Biochemist: The target is HsaB, the reductase subunit of an actinomycete flavin-dependent monooxygenase: MNAPEDQMWTIGGPVDAVAMRHTMAAFPSGVTILTTRLGERSVGMTISSFASVSICPPLLLQCVARGAGSLPAFRIGGSVAVNILARDQAHLAHRFASKVENRFEGVEFDTDDNGCPVLAGAAASVSGFIDRIYDAGDHVILLIRACVVRRDETLPLLYYAGRMHDWMDTVGSMVAS

The starting minibinder is: SEEYARLRAELDSLFAQIAALRREIKRNGATEENQRRLEELEEQYEDLAQYLKDEFPDDYEFF

Predicted starting complex, target first:
């Protein structure tokens, strides 16, 4: 156990923001849009930090920067939908990461039973509520209880090295093999 | 800036065109022509969105 009294100094330089971002970019992910309803207003933001946490109870997490303008809409007990984007939805990922007046303009969506936007054509979606919020440095971790899940047969949007990718010939060859 | 505002308006126009074409395809079915047109619009959108992300990072919420 590497407790402080056993002190083993690790070799390496300081981790600054550039090094952290560069290193984390080596891990590929999907892309989500987290949505909620605040009064009559729909709220949504693009998030790539997503992990399955638990099967019983069904839990997932998402991390949100403290400076995100939409963060105040996401509260403990609040209803949310997590929209896992499909391969043809990179434009939605960009839209919901942009500081535009109305992110939902021109966006086709249904609403779940709690009023949260469920984006048409998404590869999958999860309706649920925020169970807990943990402080985590310059982010918070939203622990979300899944109540309803939906899955389509479309392939997901890929995110790697700070860019969105599609299922190209190289990826298709790997999948086919 | 004036450059950003102009390019943002172009991006929003591309978004609206993509949305309209997706509704047309959903309503009337896909053809080779409208699928090709959609792919072209999506590529134009991605190129411009990436340019705005790279050149105007203060207006982008990185994820």

Structural biologist: All structures and binding changes here are computed predictions, not measurements.

Biochemist: Are the binder replacements Q50P, D59P and Y60Q tolerated without loss of affinity?

Structural biologist: No, predicted affinity falls sharply, and no reliable pose emerges. Originally, Q50 rests against target R163, while loop residues D59 and Y60 hydrogen-bond to target K99 and H94, respectively. Prolines may distort the second helix and loop, but the three effects can't be separated.

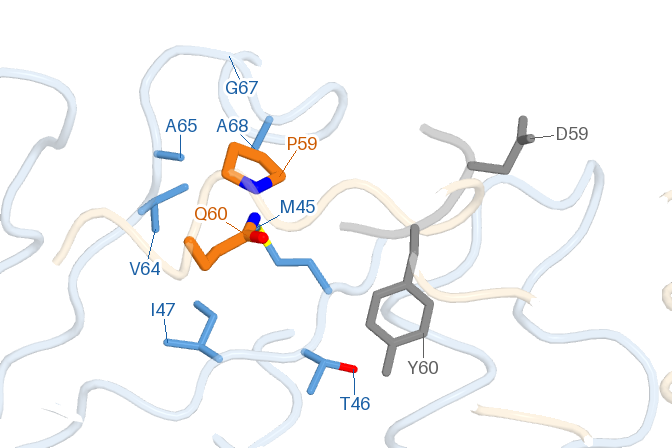
Y60Q and D59P overlaid on the earlier pose near target T46, I47 and A68, with old side chains gray, new ones orange and target residues blue. These views use one predicted model apiece and draw its polar contacts as dashes; only those that persist from model to model count as bonds in the text.

Biochemist: Is Q50V an upgrade over the starting design?

Structural biologist: Yes, it's a predicted upgrade. Valine only grazes target R163, but binder D47 gains a salt bridge to that arginine, and binder E46 hydrogen-bonds to target M164's backbone. The shorter side chain may let the helix settle better, although binder F63 loses some contacts. This candidate becomes the template, the design that further replacements build on.

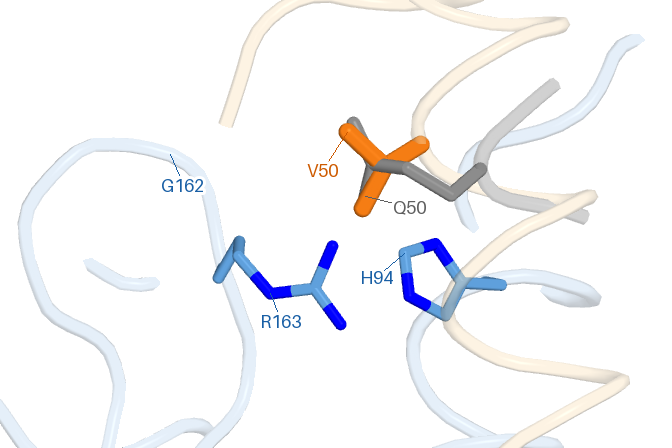
Q50V beside target H94, G162 and R163.

Biochemist: Do F15Y, E42R and A49V make it bind better?

Structural biologist: No, modelled binding is far worse, with no convincing placement. In the template, F15 nestles among target H91, L92, R95, G106 and V107, A49 meets target H94, and E42 skims target D88. Crowding at either packed site could be responsible.

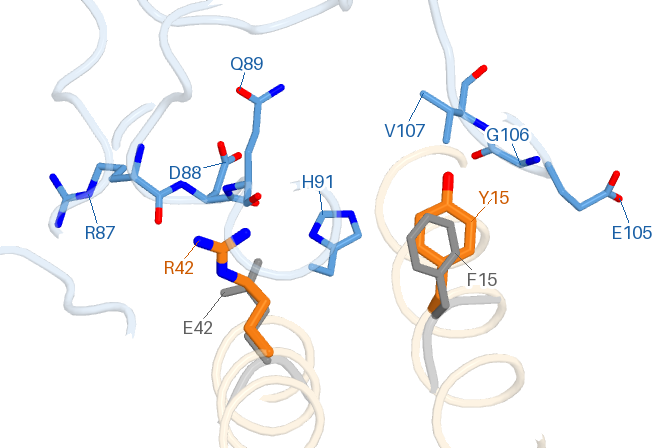
F15Y and E42R overlaid on the earlier pose near target D88, H91 and V107.

Biochemist: Is E61D tolerated?

Structural biologist: No, predicted affinity drops. Aspartate keeps this loop position's salt bridge to target R103 and backbone bond to A97, but loses target A68, G69 and K99. It has the same charge but, one carbon shorter, apparently lacks the reach.

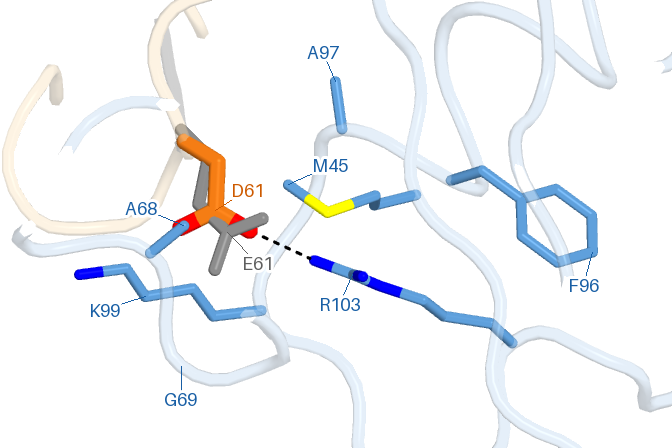
E61D with target A68, G69, A97, K99 and R103.

Biochemist: Are D47G, Y60W and E61L an upgrade over the template?

Structural biologist: No, they're a steep predicted downgrade, leaving the pose uncertain. They remove the acids that pair with target R163 and R103, and enlarge the ring lying against target A97 and S98. Lost charge pairing is one plausible cause.

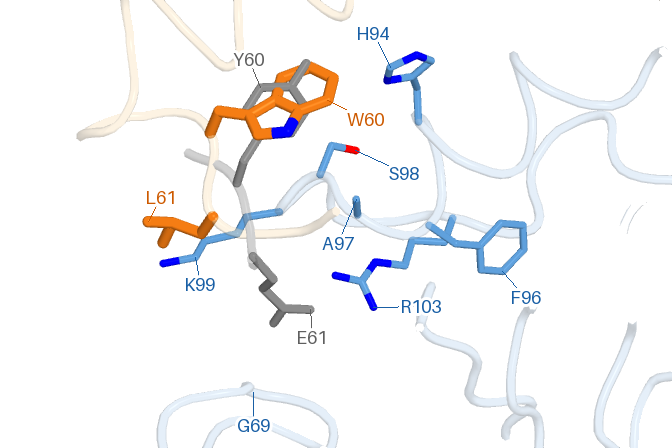
E61L and Y60W overlaid on the earlier pose near target A97, S98 and R103.

Biochemist: Does F63I improve binding?

Structural biologist: No, it's predicted to bind worse. The terminal phenylalanine sits among target T46, A97, Y159 and M164. Isoleucine keeps a backbone hydrogen bond to target S48 but trades that cluster for target H139, suggesting that a flat ring fills the site better.

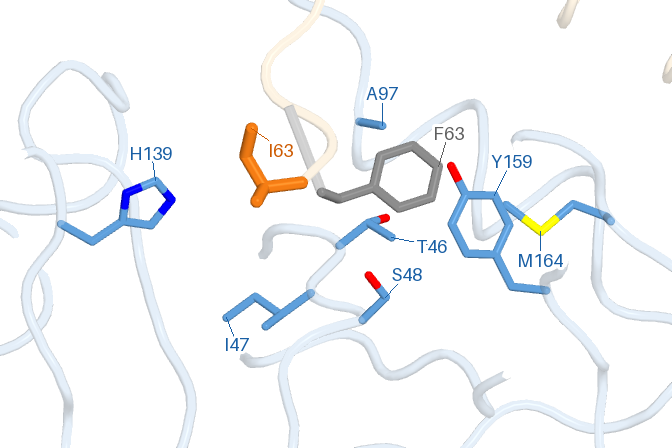
F63I among target T46, S48, H139, Y159 and M164.

Biochemist: Can the binder take R8Q without losing affinity?

Structural biologist: No, computed affinity plunges, and there's no dependable pose. R8, in the first helix, lies against target V100. Arginine's long hydrocarbon stem may cover that valine better, though this contact hardly explains so large a loss.

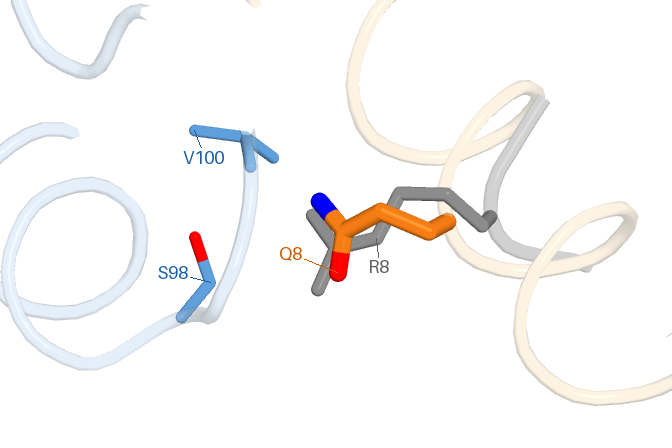
R8Q near target S98 and V100.

Biochemist: Is the candidate with I18W, E43D and D58T an upgrade?

Structural biologist: No, it's a major predicted downgrade that can't be placed reliably. Template I18 touches target H91, E43 pairs with target R163, and D58's backbone bonds to target K99. Tryptophan might crowd the histidine, or aspartate fall short of the arginine, but neither is isolated.

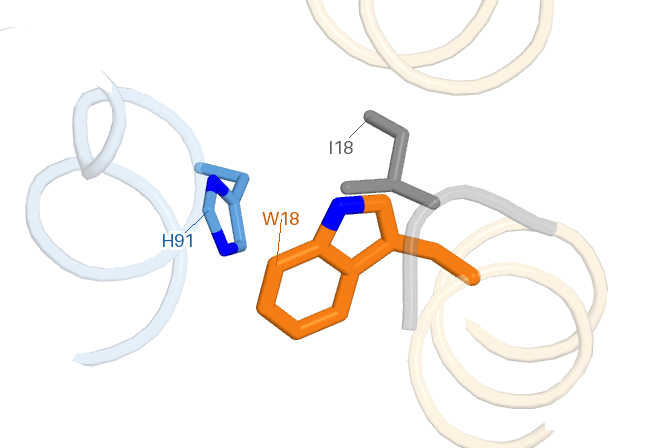
I18W beside target H91.

Biochemist: Quick question: does F62R strengthen binding?

Structural biologist: No, expected binding is much weaker, with no clear pose. F62, in the binder's loop, leans on target R21. Aromatic rings suit arginine, whereas another positive charge could repel it.

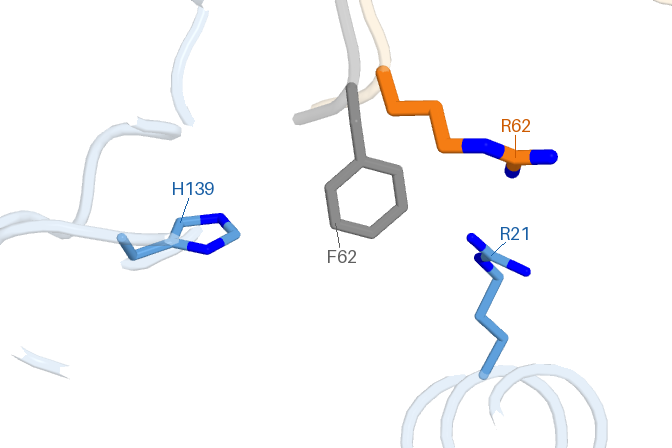
F62R near target R21 and H139.

Biochemist: Are R22E, E42Y and Y45F tolerated?

Structural biologist: Yes, and predicted affinity even improves. Binder position 22 gives up its salt bridge to target D88, but Y42 now packs against that aspartate, which E42 only skimmed. F45 retains the tyrosine's contacts with target H91 and H94. The new packing may outweigh the lost bridge, though no single replacement can be credited. All three enter the template.

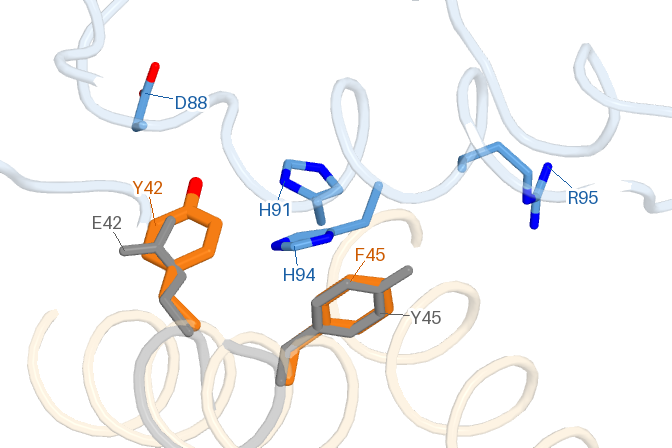
Y45F and E42Y with target D88, H91 and H94.

Biochemist: Is F63I an upgrade on this new template?

Structural biologist: No, it's again a predicted downgrade. Isoleucine holds on to target Y159 but loses T46, A97, M164 and the bonds to S48. The preference for phenylalanine appears in both backgrounds.

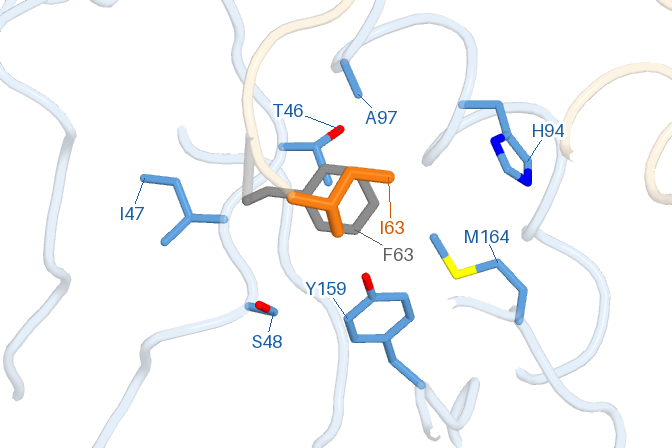
F63I with target T46, S48, A97, Y159 and M164.

Biochemist: Does A49V alone make it bind better?

Structural biologist: No, modelled binding is far worse, without a trustworthy pose. A49 faces target H94 from the second helix, where there seems to be room for just a methyl group. Valine also favors helices less.

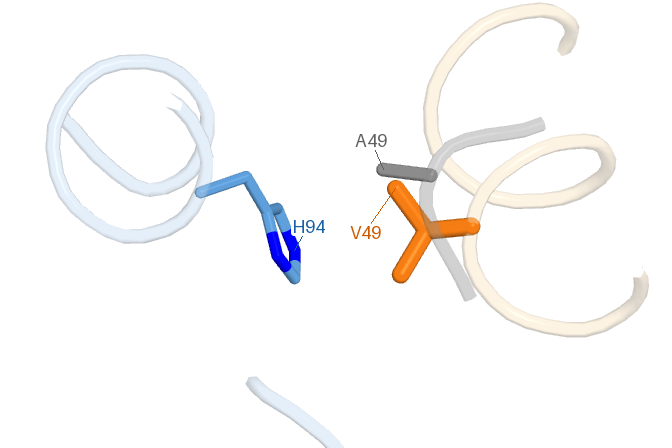
A49V beside target H94.

Biochemist: Is affinity preserved with E61M?

Structural biologist: No, the predicted loss is large, and the pose is unresolved. Methionine has length, but no carboxylate to pair with target R103 or hydrogen-bond to target G69's backbone. Together with E61D, this suggests that both charge and reach matter.

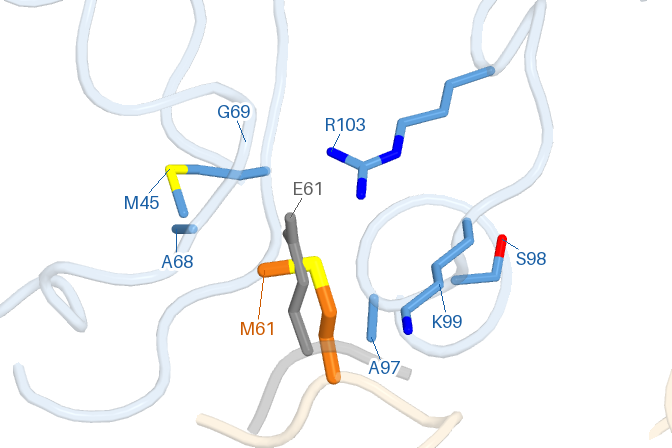
E61M near target G69, K99 and R103.

Biochemist: Is F15Y by itself an upgrade?

Structural biologist: No, it's a severe predicted downgrade. Tyrosine at this first-helix position keeps only target H91, losing L92, R95, G106 and V107. Its added hydroxyl probably doesn't fit, or is costly to bury.

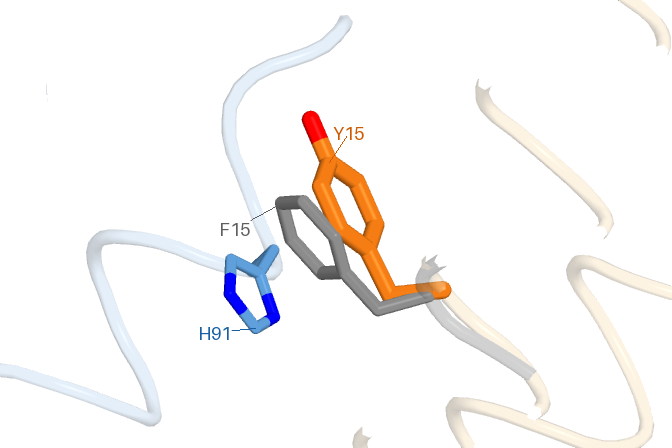
F15Y beside target H91, with the old binder overlaid on the new pose.

Biochemist: Does D59H help binding?

Structural biologist: Yes, predicted binding goes up, and H59 joins the template. Both residues make the same backbone bond to target K99. Elsewhere, binder Y42 gains target H91, while binder Y60 loses target A97. These contacts don't clearly explain the improvement.

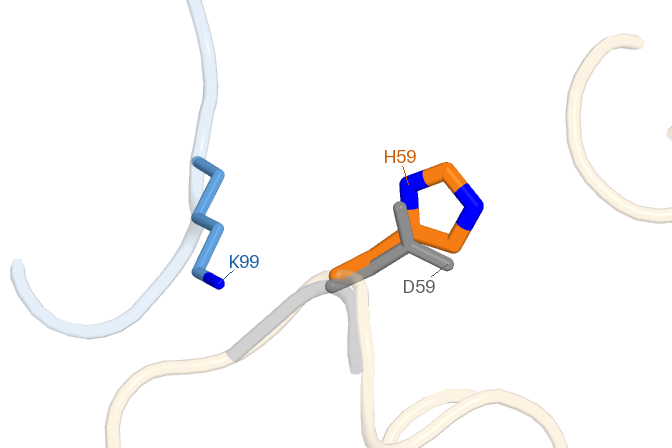
D59H beside target K99.

Biochemist: Are K26N, E61W and F63N tolerated together?

Structural biologist: No, computed affinity falls a long way. N26 loses the salt bridge to target E108. W61 still lies against target A68 and K99 but can't form the bridge to R103. N63 hydrogen-bonds to target S48 and A65 but leaves the phenylalanine's pocket. The new contacts apparently can't repay the combined losses.

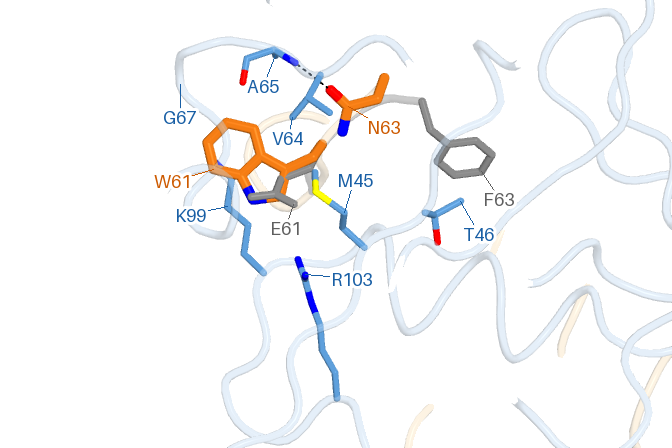
F63N and E61W near target T46, A65, G67, K99 and R103.

Biochemist: Is E22G an upgrade over the template?

Structural biologist: No, it's a large predicted downgrade. E22 merely brushes target H91, and glycine makes no lasting contact, so direct interactions explain little. Glycine may loosen the first helix, which arginine and glutamate both support. Despite some gains elsewhere, binder F15 loses target G106, and binder D54 loses its bridge to target R163.

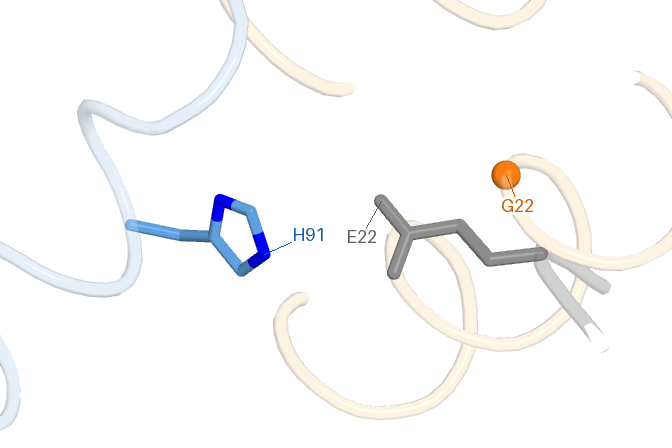
E22G near target H91.

Biochemist: Which design comes out best overall?

Structural biologist: The one carrying R22E, E42Y, Y45F, Q50V and D59H. It's predicted to bind far better than the start, with a confidently modelled interface: SEEYARLRAELDSLFAQIAALEREIKRNGATEENQRRLEELYEQFEDLAVYLKDEFPDHYEFF

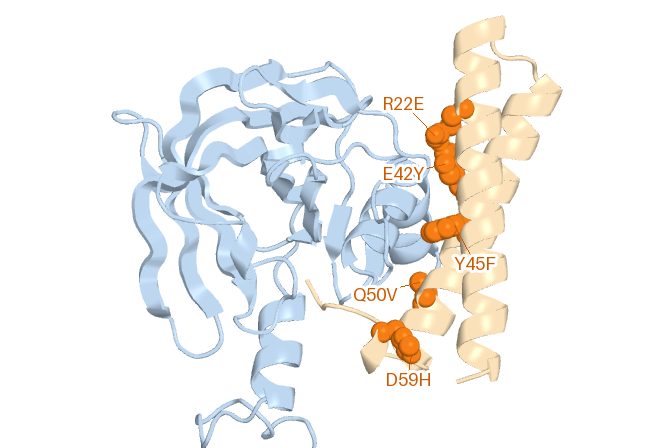
The whole final complex, with the target pale blue, the binder pale orange and side chains that differ from the start as orange spheres.

Biochemist: So what does this target want from a binder?

Structural biologist: The predictions favor two phenylalanine anchors: binder F15 against target H91, L92, R95, G106 and V107, and binder F63 among target V31, T46, A97, Y159 and M164. They favor glutamate at binder position 61, reaching target R103 and G69, and a small alanine at 49, facing target H94. Binder R8 and F62 are worth keeping, as is a helix-friendly residue at 22.

Binder V50 and H59 each improve predicted binding, while Y42 and F45, around target D88, H91 and H94, are supported only as a set with E22. The predictions argue against adding a hydroxyl at binder position 15, enlarging 49, shortening or neutralizing 61, removing the ring at 62 or 63, and putting glycine at 22.